# Editing a minibinder against an Aha1-like domain from Rothia

The binder covered a largely hydrophobic surface formed by a helix, several strands and their neighbouring loops. That surface belonged to the Activator of Hsp90 ATPase homologue 1/2-like C-terminal domain-containing protein from Rothia.

Target sequence: MNFDFDTIALEQVLTFTHDFEATPEALYEAFTSAELLPQWFGPEGFTVPLDTVDIEVREGGPQKFVMVSEENPEFTSPVNGTFHKLVPGELIEGYEAIGVELAETHGMEEGSYFLNRTAFQKIDENTTRVTITQGPMDPAMHEMATAGWKSSFNKLNRILAA

Starting binder, 76 residues: MAYGNMTPEQRARFDELLEKFQEIIEQMREGDPDAPEKLEELMDELREFFEDTFGSSRFFFLFLGKYKDEIEEIQQ

Folding the sequences together gives this model.
């Protein structure tokens, strides 16, 4: 697997930043911890049941869990991720296969997965900038995906303040 | 299908569904008592569209998240 965003058309790469009043180390832990991630991942109105979580923080380890709508629990969105590169407090790179049951049928064909990168940069004494990079993703979906991340980050801010 | 580019036909359908959503919001604000039922029908259409176009419900979930306040307003 080639984890290189340079092979993806630029218009299909989502990127944005969000600044947190937290350390890079605390944010890295929130994105990788099997105990912390389920408390915040997913837009407002969605949860991650603990019994769906399978996270092992190592190269090639799973980052798997399921987002569930609170109002319509039959509606689920699984995340079938795999860690590729981990630099504590600095960088998380991974990929997500499209659909667990369909992955073997479709394989890892062009467009049957997408890459994720989360970078943490301390920009002053109290602030860390998080940069999210994902692709390939149709440009028409970028605003909605960014809103989803920002909504999830509202939940993250609440657990960081606790 | 991957999360890559939509065809022109798929993009036109998506734009149509978004226009319907905005119309339902306007109708609700004008006092249309049928807005909740219209929204429910549109949600089914959106879910089917995202599943057919992208092979997953991920963007339907993102739609629900982005427009949570508007959806709740109509459902009240």
């Amino acid at each position: 697997m080639n984890f290189d965003f340079d092979t993806i058309a630029l218009e299909q790469v989502l990127t944005f930043t969000h600044d947190f009043e937290a350390t890079p180390e605390a944010l890295y832990e929130a994105f990788t911890s099997a105990e912390l991630l389920p408390q915040w991942f997913g837009p407002e109105g969605f949860t991650v049941p603990l019994d769906t979580v399978d996270i092992e923080v190592r190269e090639g380890g799973p980052q798997k869990f399921v987002m569930v709508s609170e109002e319509n629990p039959e509606f689920t969105s699984p995340v079938n991720g795999t860690f590729h590169k981990l630099v504590p407090g600095e960088l998380i790179e991974g990929y997500e296969a499209i659909g667990v049951e369909l992955a073997e049928t479709h394989g890892m064909e062009e467009g049957s997965y997408f890459l994720n990168r989360t970078a943490f940069q301390k920009i002053d004494e109290n602030t860390t900038r998080v940069t999210i990079t994902q692709g390939p993703m149709d440009p028409a979906m970028h605003e909605m995906a960014t809103a989803g991340w920002k909504s999830s980050f509202n939940k993250l801010n609440r657990i960081l303040a606790a | 299908m991957a999360y890559g580019n939509m065809t022109p036909e798929q993009r036109a359908r998506f734009d149509e569904l978004l226009e319907k959503f905005q119309e339902i919001i306007e109708q609700m604000r004008e006092g249309d008592p049928d807005a909740p039922e219209k929204l429910e029908e549109l949600m089914d259409e959106l879910r089917e569209f995202f599943e057919d176009t992208f092979g997953s419900s991920r963007f339907f979930f993102l739609f629900l998240g982005k427009y949570k306040d508007e959806i709740e307003e109509i459902q009240q």

Nothing was measured in the lab, so every structure and outcome here was computed. Each step edited the best binder so far, called the incumbent, and was compared with it.

1. N5I changed the binder's Asn5, a loop residue that hydrogen-bonded to target Gln12. The predicted effect was neutral, and the starting design stayed. Ile5 packed against target Gln12, Met137 and Asp138, perhaps making up for the lost bond.

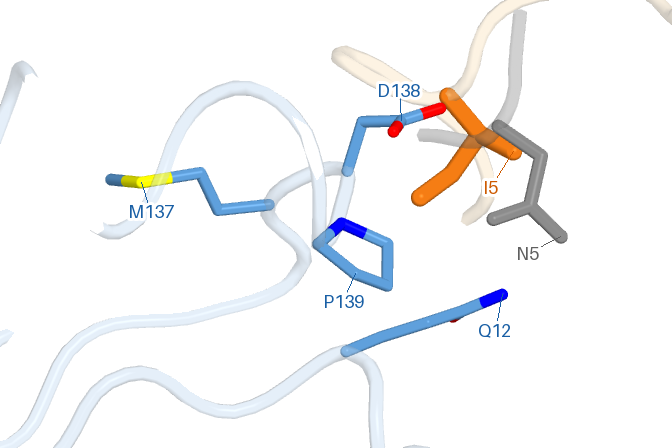
N5I beside target Gln12, Met137 and Asp138, with the old side chain gray, the new one orange and the target blue. Dashes in these pictures mark polar contacts in a single prediction; the text counts only contacts that most of the models share.

2. A2R replaced Ala2, which grazed target Gly111 from the binder's N-terminal loop. The edit was predicted to improve binding and joined the incumbent. Arg2 only brushed target Ser112, so the contacts did not explain the gain.

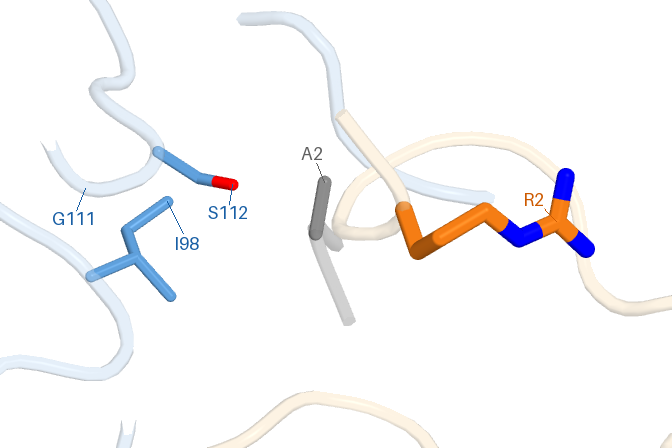
A2R near target Ile98, Gly111 and Ser112.

3. M6Y+S57Q+F60V+F61Y altered loop residue Met6, which held target Asp138, and part of helix 3. There Ser57 bonded to the backbone of target Thr76, Phe60 lay on target Phe75, and Phe61 filled a patch around target Phe46, Met67 and Phe75. The modelled interaction got much weaker. The hydrogen bonds at positions 6 and 57 vanished, and neither Val60 nor Tyr61 packed on Phe75. The losses may have added up, but no edit was isolated.

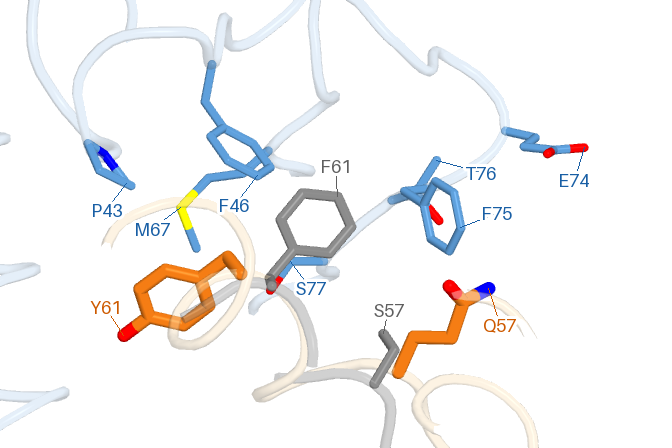
F61Y and S57Q with target Phe46, Met67, Phe75 and Ser77.

4. Y3S changed loop residue Tyr3, which packed on target Ile98 and Phe114 and made a backbone hydrogen bond with Asp138. This variant was expected to be a weaker binder. Ser3 bonded to target Gln12 instead, probably a poor trade for an aromatic ring resting on hydrophobic side chains.

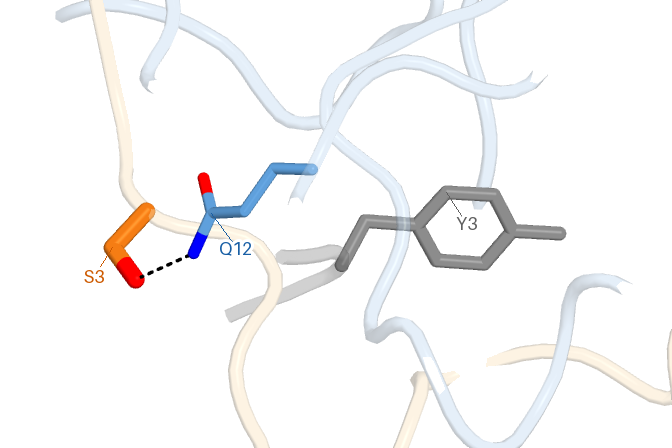
Y3S and target Gln12, with the old binder laid onto the new pose.

5. G4Y+M6N+R11K+G55E involved Gly4, which skimmed target Gln12 and Pro136 to Asp138, and Met6, which held Asp138. Arg11 in helix 1 had no lasting contact, while loop residue Gly55 made a backbone bond with target Gly99. The predicted effect was strongly negative, and no reliable bound arrangement emerged. Replacing glycines can strain loops, though the cause here remained unknown.

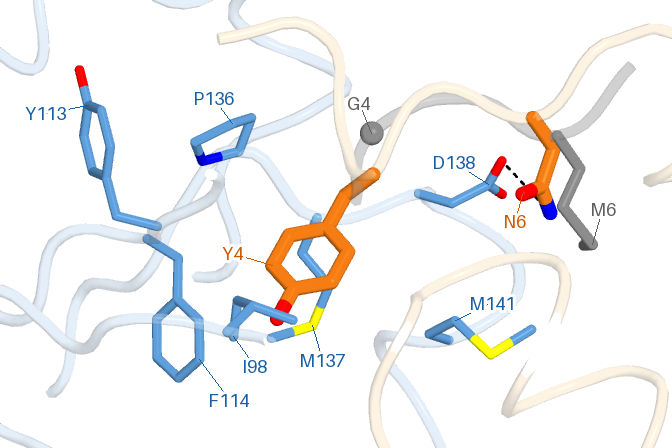
G4Y and M6N near target Pro136, Met137 and Asp138.

6. G4S+N5D+F50Y+Q75A changed Gly4 again, along with Asn5 on target Gln12, Phe50 of helix 2 on target Met141 and Met144, and the binder's Gln75, which grazed target Glu71. The set was predicted to impair binding severely, leaving the binder's placement uncertain. An acid near target Asp138 or a hydroxyl among the methionines could have been responsible.

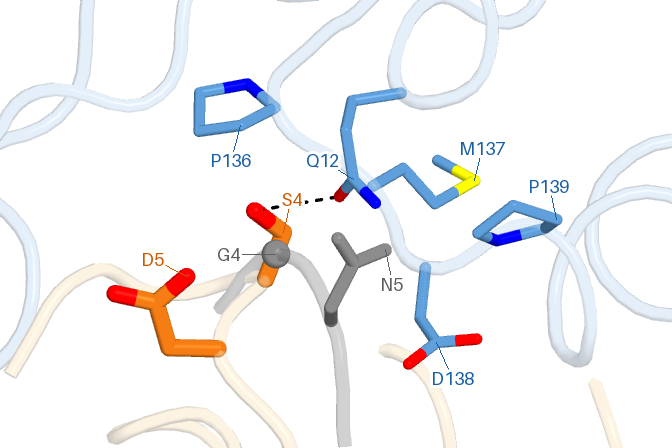
G4S and N5D near target Gln12, Pro136 and Asp138.

7. R58T+F59M+F61I+F63E rewrote much of helix 3. Arg58 formed a salt bridge with target Glu96 and bonded to Ser77 and Pro78. Phe59 covered target Met137 and Met141, Phe61 occupied its patch, and Phe63 touched target Met144. A far weaker binder was expected, with no trustworthy model of the complex. Removing the salt bridge and several rings together plausibly stripped away too much.

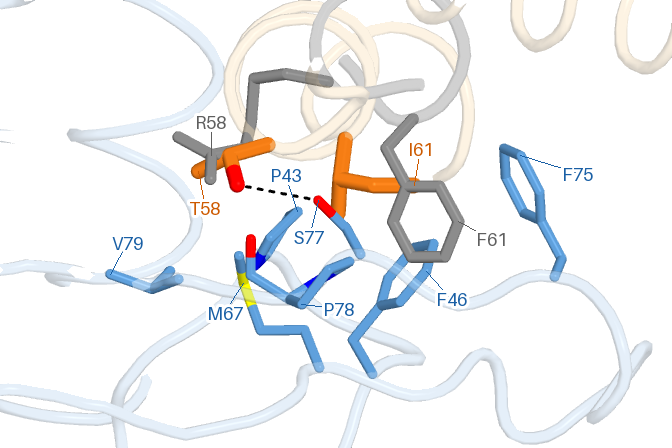
F61I and R58T with target Phe46, Met67, Phe75 and Pro78.

8. F61P+Q75Y replaced Phe61, on the target's Phe46 patch, and Gln75, at the fringe near target Glu71. The modelled interaction weakened sharply. Pro61 packed on target Pro43, Phe46, Phe75 and Ser77 but not Met67, and Tyr75 found no steady partner. Proline lacks a backbone NH and may have distorted helix 3.

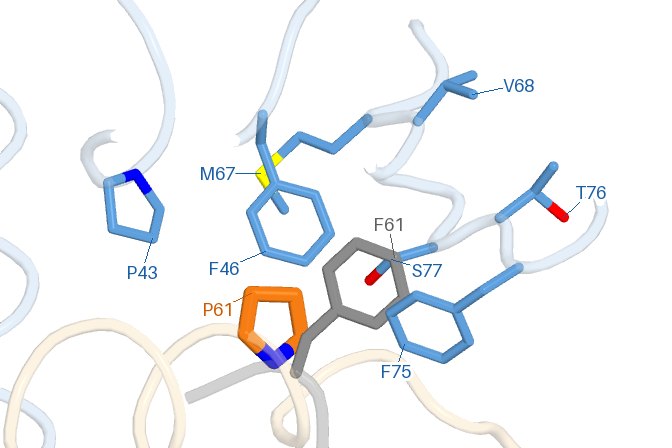
F61P among target Pro43, Phe46, Phe75 and Ser77.

9. F61V put a small branched side chain where Phe61 touched target Phe46, Met67, Val68 and Phe75 to Ser77. Predicted binding was essentially unchanged, and the incumbent stayed. Val61 kept Phe46, Met67 and Phe75 and added Pro43, suggesting that this patch did not require a ring.

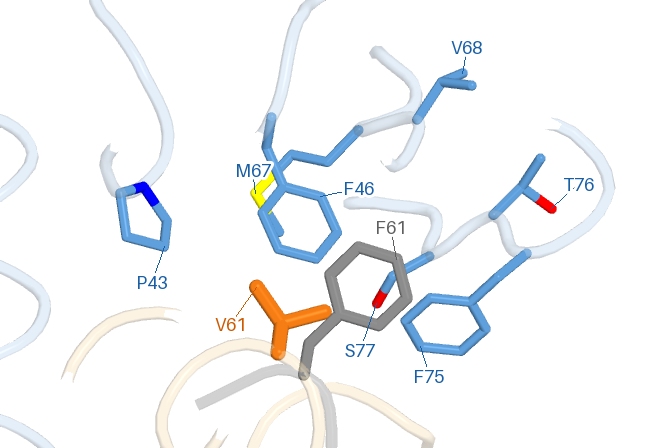
F61V among target Pro43, Phe46, Met67 and Phe75.

10. F61W placed a larger ring system on the same patch around target Phe46 and Met67. Its predicted effect was large and negative. Trp61 retained only Phe46 and Phe75, and the binder's Arg58 lost target Met67. Tryptophan was probably too bulky to seat properly.

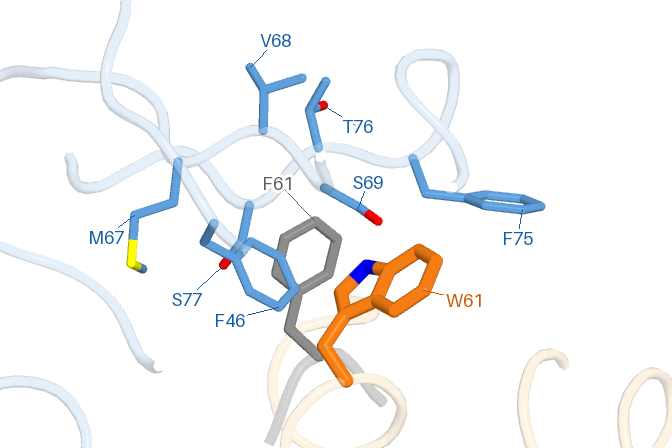
F61W with target Phe46, Met67 and Phe75.

11. M1R+F59H+F60W+K68D changed Met1, which brushed target Ser112, and Lys68, which brushed target Glu44 and Gly45. It also replaced Phe59 on target Met137 and Met141, and Phe60 on target Phe75. These edits were predicted to impair binding greatly. His59 kept only Met141, Trp60 hardly reached Phe75, and Arg1 and Asp68 made no stable contact. Thinner hydrophobic packing was one possible cause.

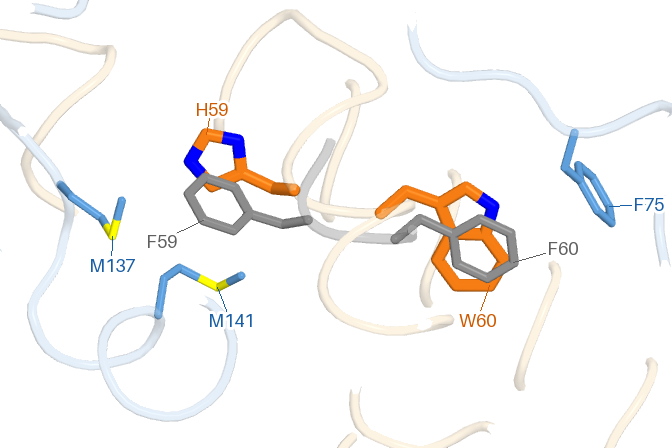
F59H and F60W beside target Phe75, Met137 and Met141.

12. F59Y+Q75Y added a hydroxyl to Phe59, on target Met137 and Met141, and a ring in place of Gln75, near target Glu71. The modelled interaction got weaker. Tyr59 traded Met137 for Met144, Tyr75 had no regular partner, and the binder's Tyr3 lost its hold on target Phe114 and Asp138. Either edit could have been responsible.

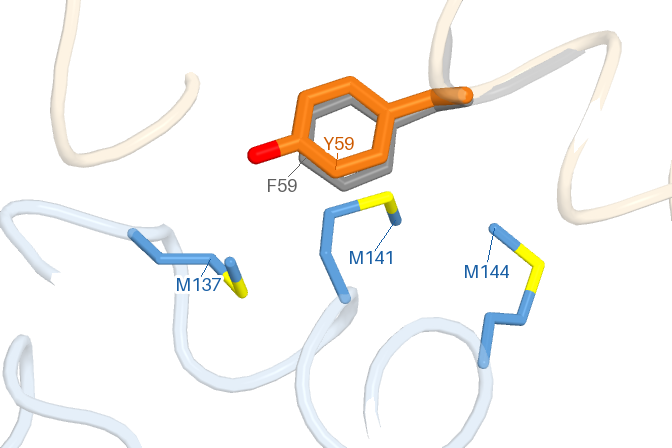
F59Y with target Met137, Met141 and Met144.

13. M1S+N5I+F61V+K68H combined changes to Asn5, on target Gln12, and Phe61, on the Phe46 patch, with changes to Met1 and Lys68, which grazed target Ser112 and Glu44 respectively. The predicted effect was neutral, so nothing was kept. Ile5 and Val61 packed as they had separately, His68 rested on Glu44, and Ser1 had no steady contact. Gains and losses apparently balanced.

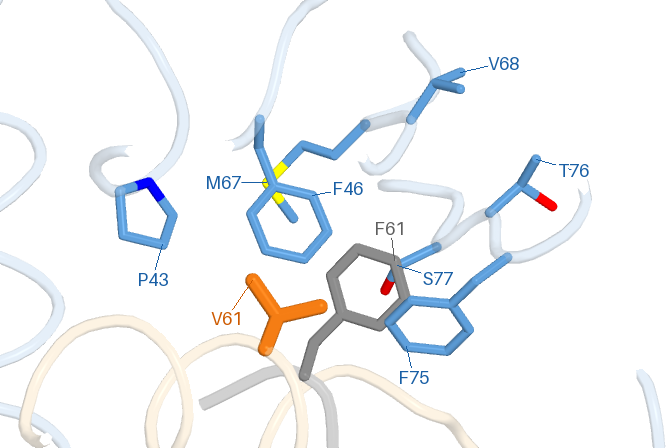
F61V with target Pro43, Phe46, Met67 and Phe75.

14. M1S+G4N+N5I+F61V repeated the edits to Met1, Asn5 and Phe61 and also replaced Gly4, which lay lightly against target Gln12 and Pro136 to Asp138. This design was expected to be a stronger binder and became the incumbent. Asn4 hydrogen-bonded to target Ser112 and the backbones of Tyr113 and Pro136, while its own backbone bonded to Asp138. Ser1 also bonded to Ser112. The new network plausibly secured the loop, but the design also differed from step 13 in retaining Lys68, so G4N was not isolated.

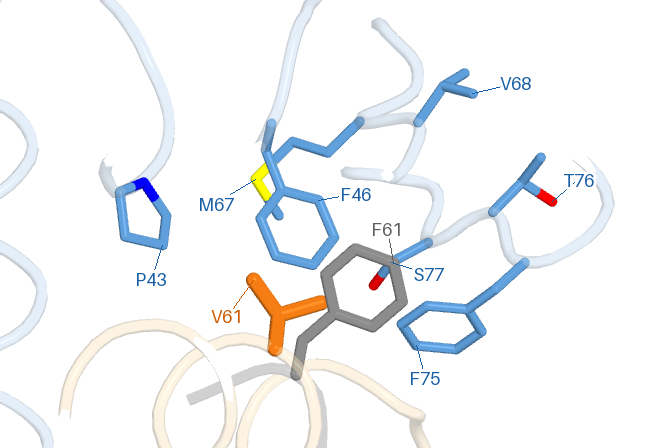
F61V against target Pro43, Phe46, Met67 and Phe75.

15. S1Q+F60Q+L62F+K66R changed Ser1 on target Ser112, Phe60 on target Phe75 and Leu62 on target Met144 and Ala145. It also replaced Lys66, which formed a salt bridge with target Glu143. The modelled interaction held about level, and the incumbent remained. Gln1 lost Ser112, but the other replacements kept their partners, which suggested some latitude at those helix 3 positions.

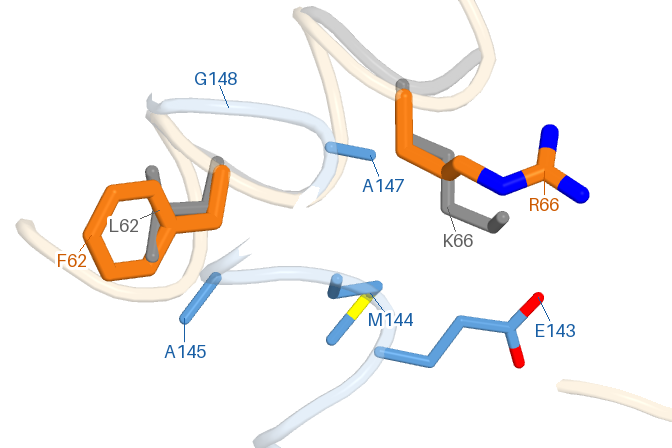
K66R and L62F with target Glu143, Met144, Ala145 and Ala147.

16. M6I+R58L+F60L+G65K replaced Met6 on target Asp138, Arg58 on target Met67 and Glu96, Phe60 on target Phe75, and Gly65, which skimmed target Pro43. The predicted effect was heavily negative, and the binder could not be placed reliably. Leucine could not form the Glu96 salt bridge, and lysine might have crowded Pro43, but neither explanation was tested alone.

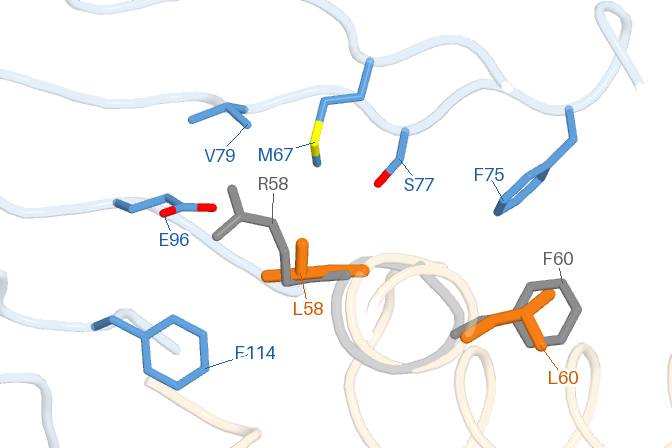
R58L and F60L near target Met67, Phe75 and Glu96, with the variant laid onto the earlier design's pose.

17. F59Y+G65A changed Phe59, now on target Phe114, Met137 and Met141, and Gly65, beside target Pro43. The pair was predicted to improve binding, and both edits were carried forward. Tyr59 packed on Phe114, Met141 and Met144, and Ala65 on Pro43. Alanine may have filled a small gap and steadied helix 3. F59Y had accompanied a decline in step 12, so its partner edit or the surrounding sequence probably mattered.

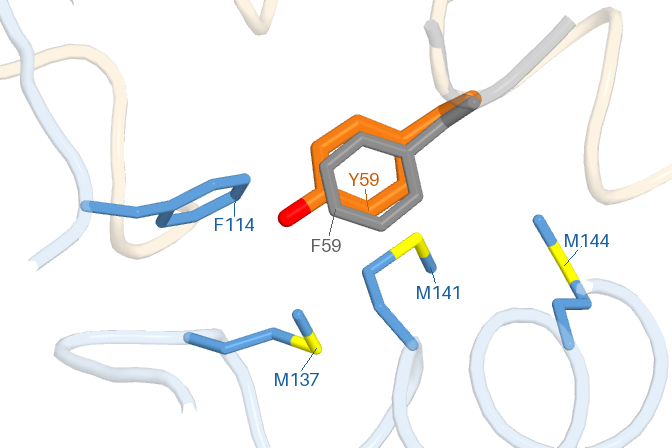
F59Y among target Phe114, Met137, Met141 and Met144.

18. N4S+F60M replaced Asn4, bonded to the backbones of target Tyr113, Pro136 and Asp138, and Phe60, on target Phe75. Predicted binding hardly moved, and neither edit was kept. Ser4 bonded to the backbone of target Gly111, still packed on Pro136 and preserved the Asp138 bond, while Met60 stayed on Phe75. Another small polar residue apparently could serve at position 4.

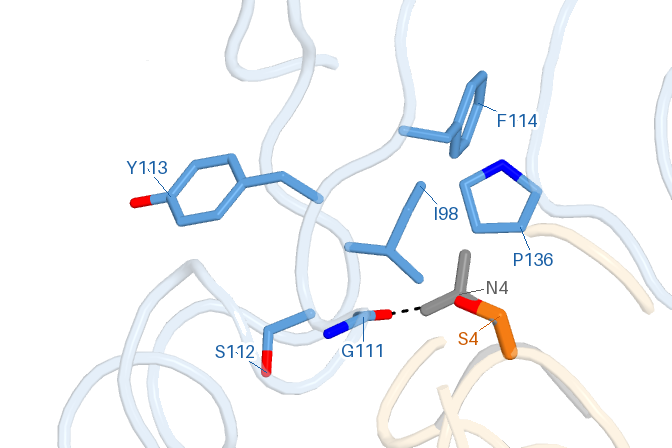
N4S near target Gly111, Tyr113 and Pro136.

19. F60L swapped the ring of Phe60, on target Phe75, for an aliphatic side chain. The predicted effect was negligible, leaving the incumbent in place. Leu60 still packed on Phe75, so aromaticity seemed unnecessary here, and this edit alone was unlikely to explain step 16.

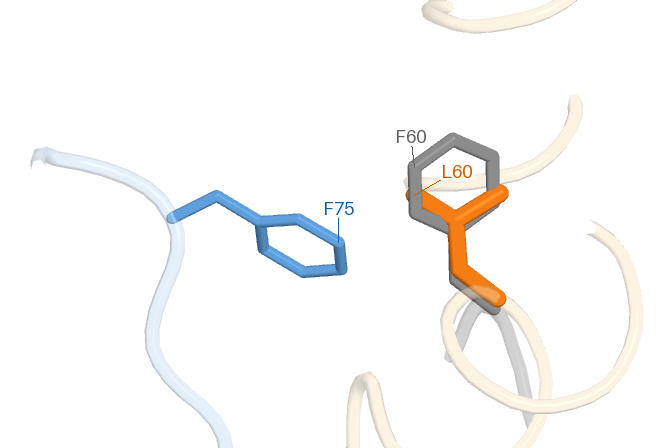
F60L beside target Phe75.

The best design came from step 17 and carried M1S+A2R+G4N+N5I+F59Y+F61V+G65A. It was expected to be a far stronger binder than the start, and its interface was modelled with confidence.

Final binder: SRYNIMTPEQRARFDELLEKFQEIIEQMREGDPDAPEKLEELMDELREFFEDTFGSSRYFVLFLAKYKDEIEEIQQ

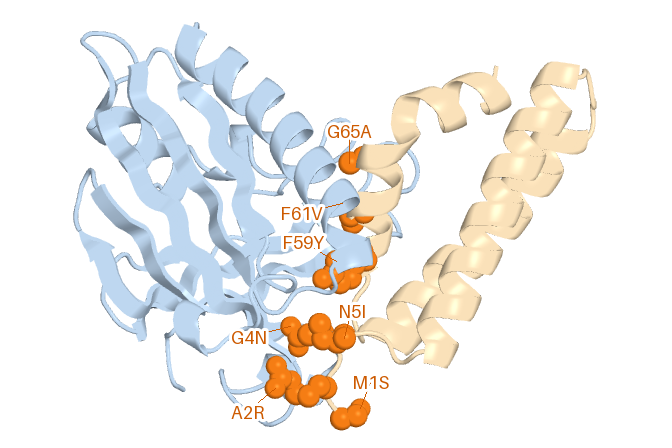
The final complex, with the target pale blue, the binder pale orange and side chains that differ from the start as orange spheres.

The predictions favored a binder that covered both of the target's hydrophobic patches with helix 3. Over target Met141 and Met144, they favored large, mostly nonpolar side chains: Phe or Tyr at binder position 59 and Leu or Phe at 62, supported by Phe14, Phe50, Phe54 and Phe63. Over target Pro43, Phe46 and Phe75, they favored Val or Phe at 61 and a small residue such as Ala at 65. Position 60 accepted several side chains that could reach Phe75.

Around these patches, the favored designs kept Arg58 paired with target Glu96 and Lys or Arg at 66 against the target's helix. Their N-terminal loop held Tyr3, a small polar residue at 4 bonding to the target's backbone, and Met6 on target Asp138. Arg2 helped for reasons the contacts left unclear.

The clearest edits to avoid were tryptophan at 61 and serine in place of Tyr3. Proline at 61 and the loss of Arg58 or Met6 also accompanied much weaker predicted binding, though only in combination with other edits.